# Nanobody substitutions against a Planctomycetota FHA domain-containing protein

The target is an FHA domain-containing protein from Planctomycetota, and the sequence used may be just one domain of it. The nanobody's site is a set of strands and loops where a hydrophobic patch lies beside charged and polar residues.

Target sequence: MADALDLWLRVESDEFAISFPRRFRGLVRLFPADRLIALDQLLLRSGVFVGAARACPLRLESLQTLVPQFVLRVDSKLRWRLMGFGGKVQHNRYELADHAIVLEIGDTITCGPYCLRVVVPPDPQQLLQELVEKTLPDNPGESEFTDSETDFLLNVR

Starting nanobody: EVQLVESGGGLVQAGGFLRLSCELRGSFSEYGTTAWFRQAPGKEREFVAGMFKSPWYAEFVKGRFTISRDNAKSTVYLQMSSLKPEDTAIYFCARSNAPMDDDSPSYYDYWGRGTQVTVSS

All structures and binding outcomes here are computed predictions, not assay measurements. Residues are numbered sequentially along each chain, not by an antibody scheme. Each mutant is built from the current lead, initially the starting nanobody.

## CDR3 and its neighbours on the target's strands

The first mutant combines P99D, D101K and Y107F in CDR3. Binder Pro99 rests on the target's hydrophobic patch (Phe49, Val71, Met83 and Phe85), Asp101 forms a salt bridge with target Arg81, and Tyr107 hydrogen-bonds to target Arg45 and the backbone of Val74 and Asp75. Introduce these substitutions and predicted binding declines. No reliable pose emerges. Charge on a greasy patch, a lysine facing arginine and a missing hydroxyl could each contribute.

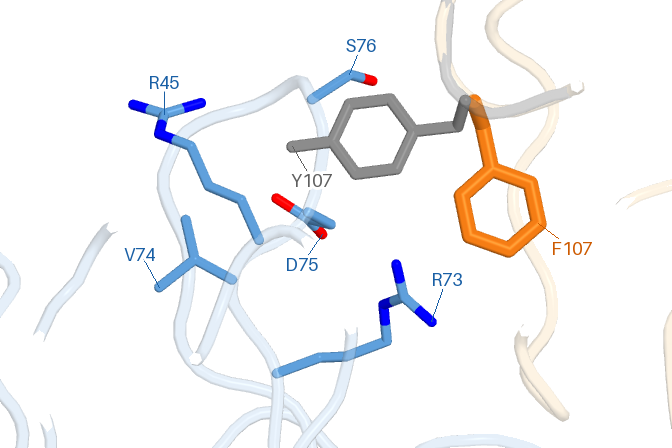
Y107F is laid onto the earlier pose near target Arg45, Val74 and Asp75, with the old side chain gray, the new one orange and target residues blue. Throughout, dashed lines are the polar contacts of just the one model drawn; the description keeps to bonds found in a majority of the models.

Next come F52Q and K53L in CDR2, with A98Q in CDR3. Binder Phe52 lies against target Met83 and Phe85, Lys53 contacts target Asp98 and hydrogen-bonds to the Phe85 backbone, and Ala98 touches target Phe49. The outcome for predicted engagement is a loss. The placement is uncertain, but reduced hydrophobic cover or the lost lysine hydrogen bond may be responsible.

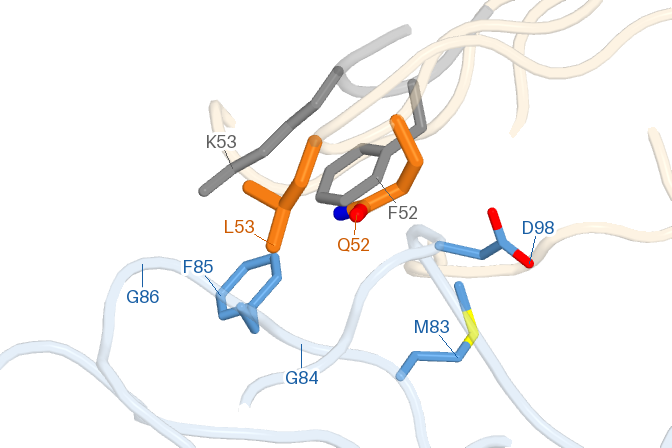
K53L and F52Q are shown with target Met83, Phe85 and Asp98.

D101N alone changes the binder aspartate that pairs with target Arg81 and touches Met83. Against the current lead, this mutant is the weaker predicted binder. Its contacts are unresolved, but asparagine keeps the size while removing the charge, which suggests that the charge matters.

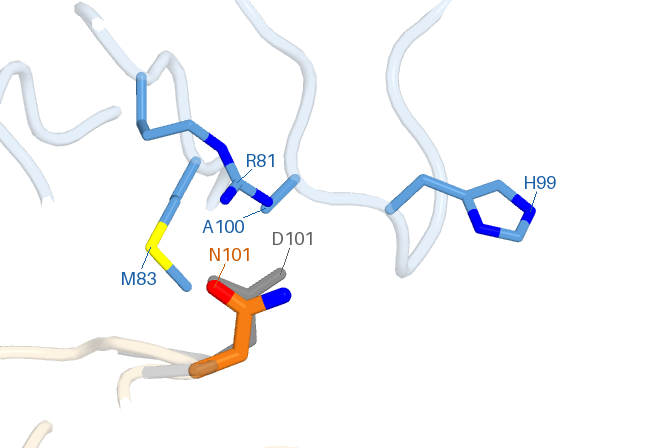
D101N is shown with target Arg81 and Met83.

D102L replaces a CDR3 aspartate that sits near the like charge of target Asp75 and hydrogen-bonds to the side chain and backbone of Ser76. Introduce it and modelled binding falls, with no dependable pose. Losing the hydrogen bonds probably costs more than relieving the repulsion gains.

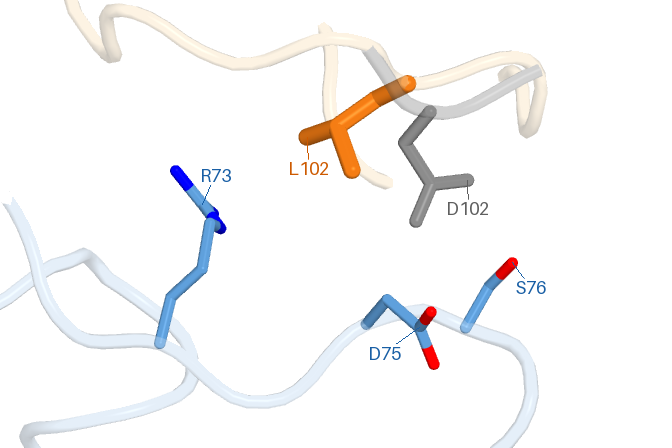
D102L is laid onto the earlier pose beside target Asp75 and Ser76.

S104R changes a CDR3 serine that only grazes target Ser76. The result is a loss of predicted engagement. The complex is poorly defined, though a long cationic side chain may be unwelcome near target Lys77.

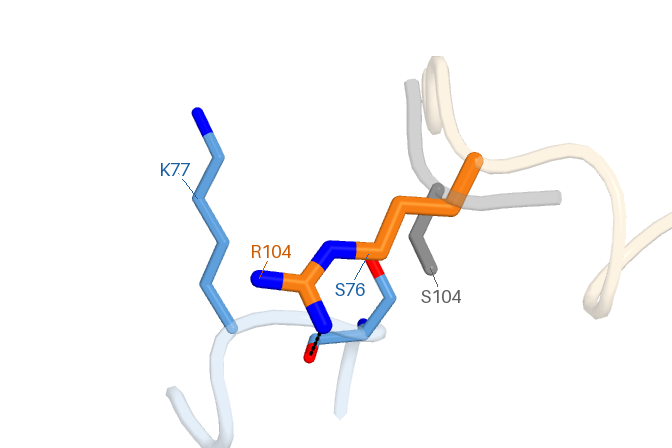
S104R is shown with target Ser76 and Lys77.

## CDR1 and CDR3 around the hydrophobic patch

Y31H, A98G and D102S come together. Binder Tyr31, in CDR1, contacts target Phe49, Pro68 and Phe85, Ala98 also meets Phe49, and Asp102 bonds to target Ser76. This mutant is expected to bind more weakly than the current lead. It cannot be placed with confidence, and either reduced nonpolar surface or altered hydrogen bonding might explain the decline.

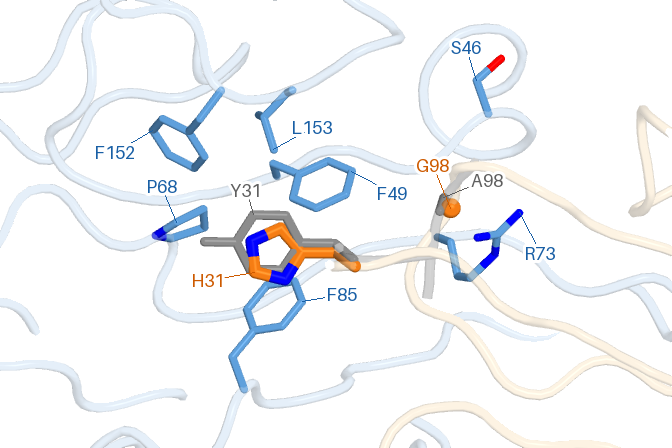
Y31H and A98G are laid onto the earlier pose near target Phe49, Pro68 and Phe85.

Y31W with D101A enlarges the binder ring beside target Phe49 and Phe85 and removes the partner of target Arg81. Make both and computed binding drops. There is no trustworthy pose. Given D101N, the lost charge could suffice, so tryptophan's own effect remains unknown.

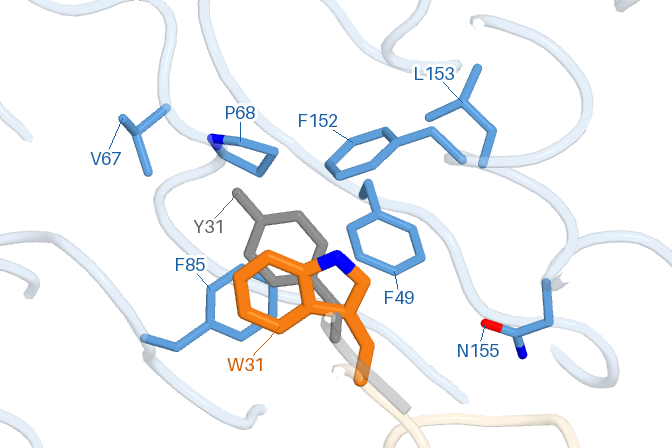
Y31W is shown with target Phe49, Pro68, Phe85 and Phe152.

S27I and F28I alter CDR1 residues with no persistent target contact, while A98M lengthens the side chain facing target Phe49. The outcome for predicted engagement is an improvement, and this mutant becomes the current lead. Binder Met98 reaches target Gly47, Phe49 and Val71, Ile27 touches target Asp151, and Ile28 has no regular partner. Fuller cover of the hydrophobic patch is a plausible reason, although no substitution is isolated.

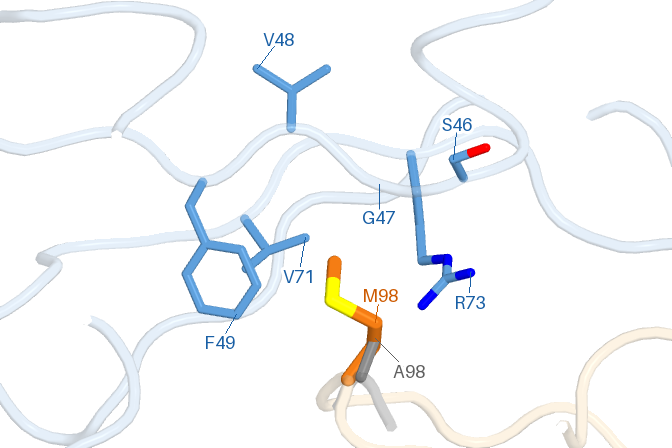
A98M is shown with target Gly47, Phe49 and Val71.

I28L moves the branch point of a CDR1 side chain that has no stable target contact in this lead. The mutant is the weaker predicted binder, and its pose is uncertain. The contacts do not explain the loss.

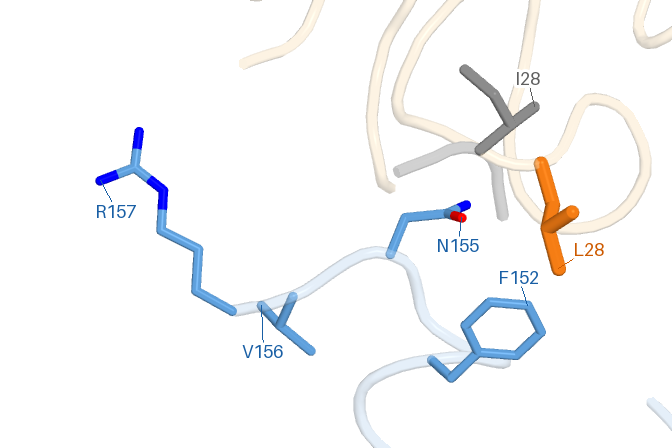
I28L is shown with target Phe152, Asn155, Val156 and Arg157.

I27V, S29E and D101M change binder residues that meet target Asp151, Leu154 and Arg81, respectively. Introduce them and predicted binding declines sharply, leaving no credible pose. Removing the negative charge at binder position 101 is again a suspect, and the CDR1 substitutions may add to the damage.

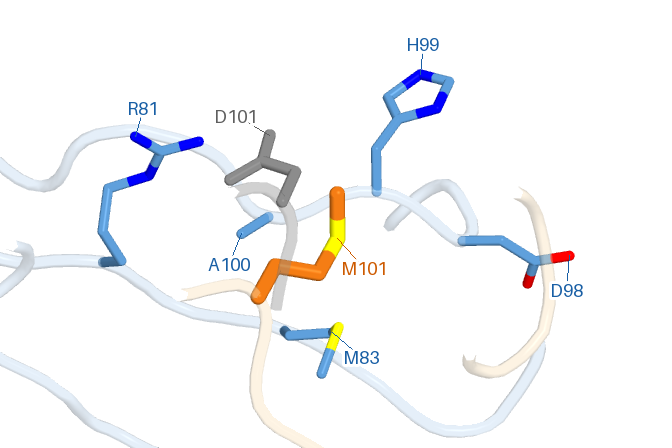
D101M is shown with target Arg81, Met83 and His99.

S29V and S104A replace binder serines, the former touching target Leu154 and the latter just brushing Ser76. The outcome for modelled engagement is a large improvement, and both enter the current lead. Val29 holds no consistent contact, Ala104 still only brushes Ser76, and binder Tyr107 loses its hydrogen bond to the target's Val74 backbone. These contacts do not account for the gain, and neither substitution can be credited alone.

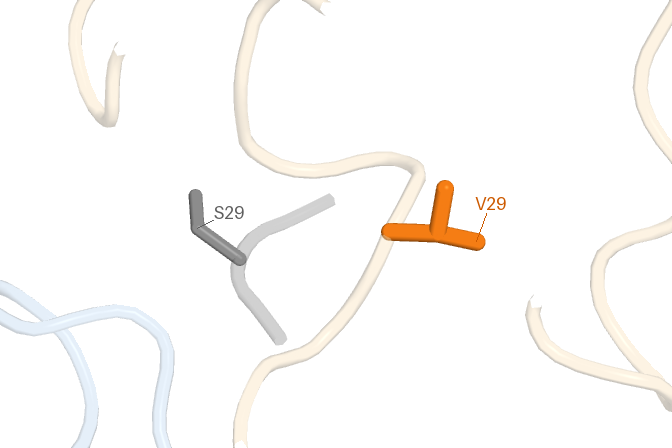
S29V is shown with the old binder laid onto the new pose and no target residue close enough to draw.

## The target loop around His99

D101E adds a methylene to the binder side chain that pairs with target Arg81. This mutant is the stronger predicted binder and becomes the current lead. In place of the salt bridge, Glu101 lies against target His99 and Ala100, hydrogen-bonding to the histidine and the Ala100 backbone. The extra reach apparently gives the carboxylate better partners, so the Arg81 pairing itself seems dispensable.

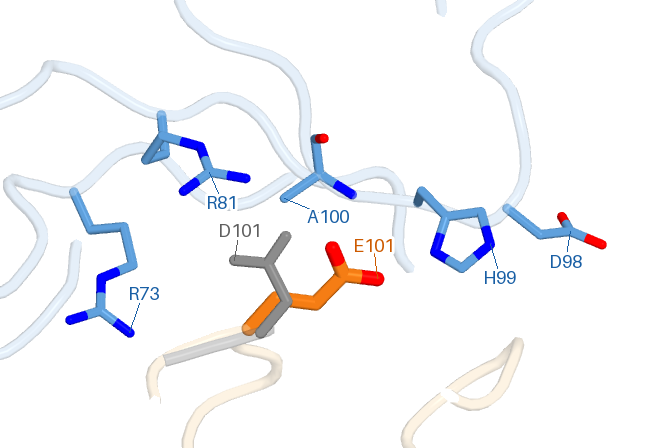
D101E is shown with target Arg81, His99 and Ala100.

S54M enlarges a CDR2 serine that now nestles against target Asp98 and His99. Introduce it and computed binding falls steeply. No clear pose remains, and the likely problem is too little room for methionine beside this polar loop.

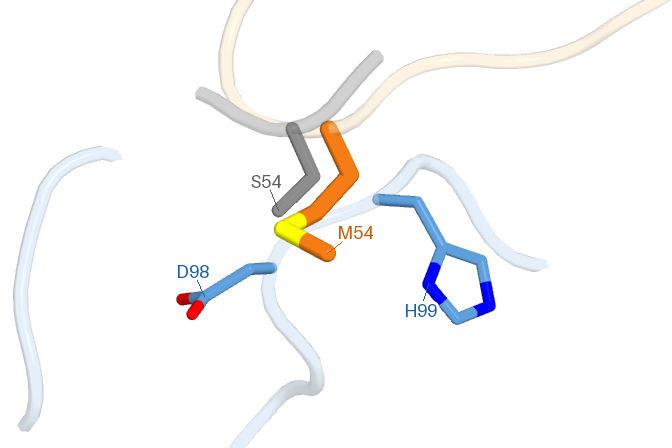
S54M is shown with target Asp98 and His99.

## The base of CDR3

R95H shortens a binder arginine that hydrogen-bonds to target Asn155, near the C terminus. The outcome for predicted engagement is a loss, so arginine stays. His95 makes no lasting contact. Binder Ile27, Ile28 and Tyr31 lose contacts with target Arg157, Val156 and Asn155, respectively, though Tyr31 gains Leu153. Arg95 may help hold the target's tail against CDR1.

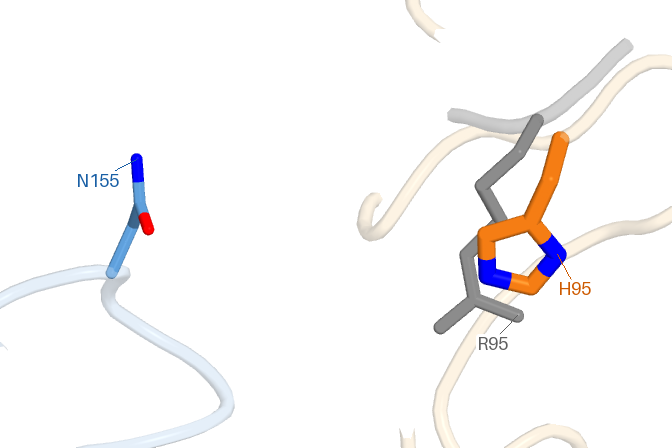
R95H is shown with target Asn155.

S96D puts a negative charge at a CDR3 position with no sustained target contact. This mutant is predicted to bind more strongly than the current lead and replaces it. Asp96 forms a salt bridge with target Arg73. That pairing probably outweighs the lost contact between binder Asn97 and target Asn155, and the renewed approach of binder Asp102 to target Asp75.

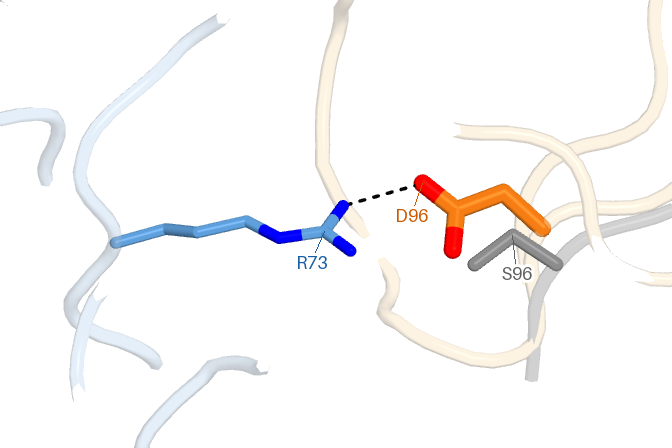
S96D is shown with target Arg73.

## The whole interface

The best design overall carries S27I, F28I, S29V, S96D, A98M, D101E and S104A. Its predicted binding is far better than the starting nanobody's, and its interface is modelled with confidence.

Final nanobody: EVQLVESGGGLVQAGGFLRLSCELRGIIVEYGTTAWFRQAPGKEREFVAGMFKSPWYAEFVKGRFTISRDNAKSTVYLQMSSLKPEDTAIYFCARDNMPMEDDAPSYYDYWGRGTQVTVSS

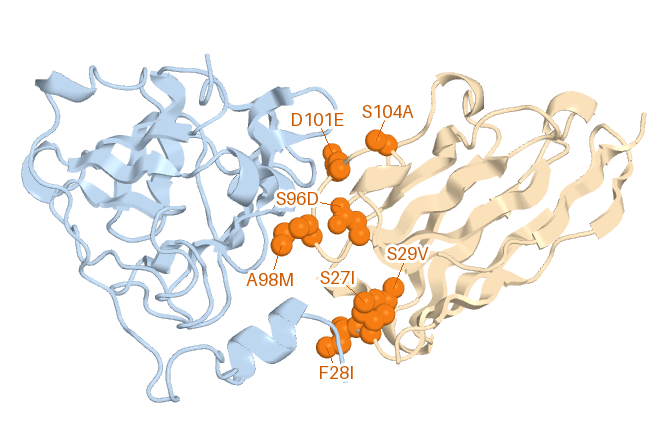
The final complex is shown with the target pale blue, the binder pale orange and side chains that differ from the start as orange spheres.

The predictions favor a nonpolar centre over target Phe49, Val71, Met83 and Phe85, supplied here by binder Tyr31, Phe52, Met98, Pro99 and Met100. None of these positions is tested alone, so the evidence comes from contacts and combined mutants.

Around that centre, they favor well-placed binder carboxylates: Asp96 for target Arg73, Glu101 for target His99 and Ala100, and Asp102 for target Ser76. Binder Lys53 and Tyr107 add hydrogen bonds to the target backbone. Near the target's tail, the binder does better with arginine than histidine at 95, and with isoleucine than leucine at 28. Binder Val29 and Ala104 are favored as a pair, for unclear reasons.

The predictions argue against removing the binder's negative charge at 101 or 102, and against bulky replacements such as methionine at 54 or arginine at 104. More tentatively, they also discourage polar or charged substitutions over the hydrophobic patch.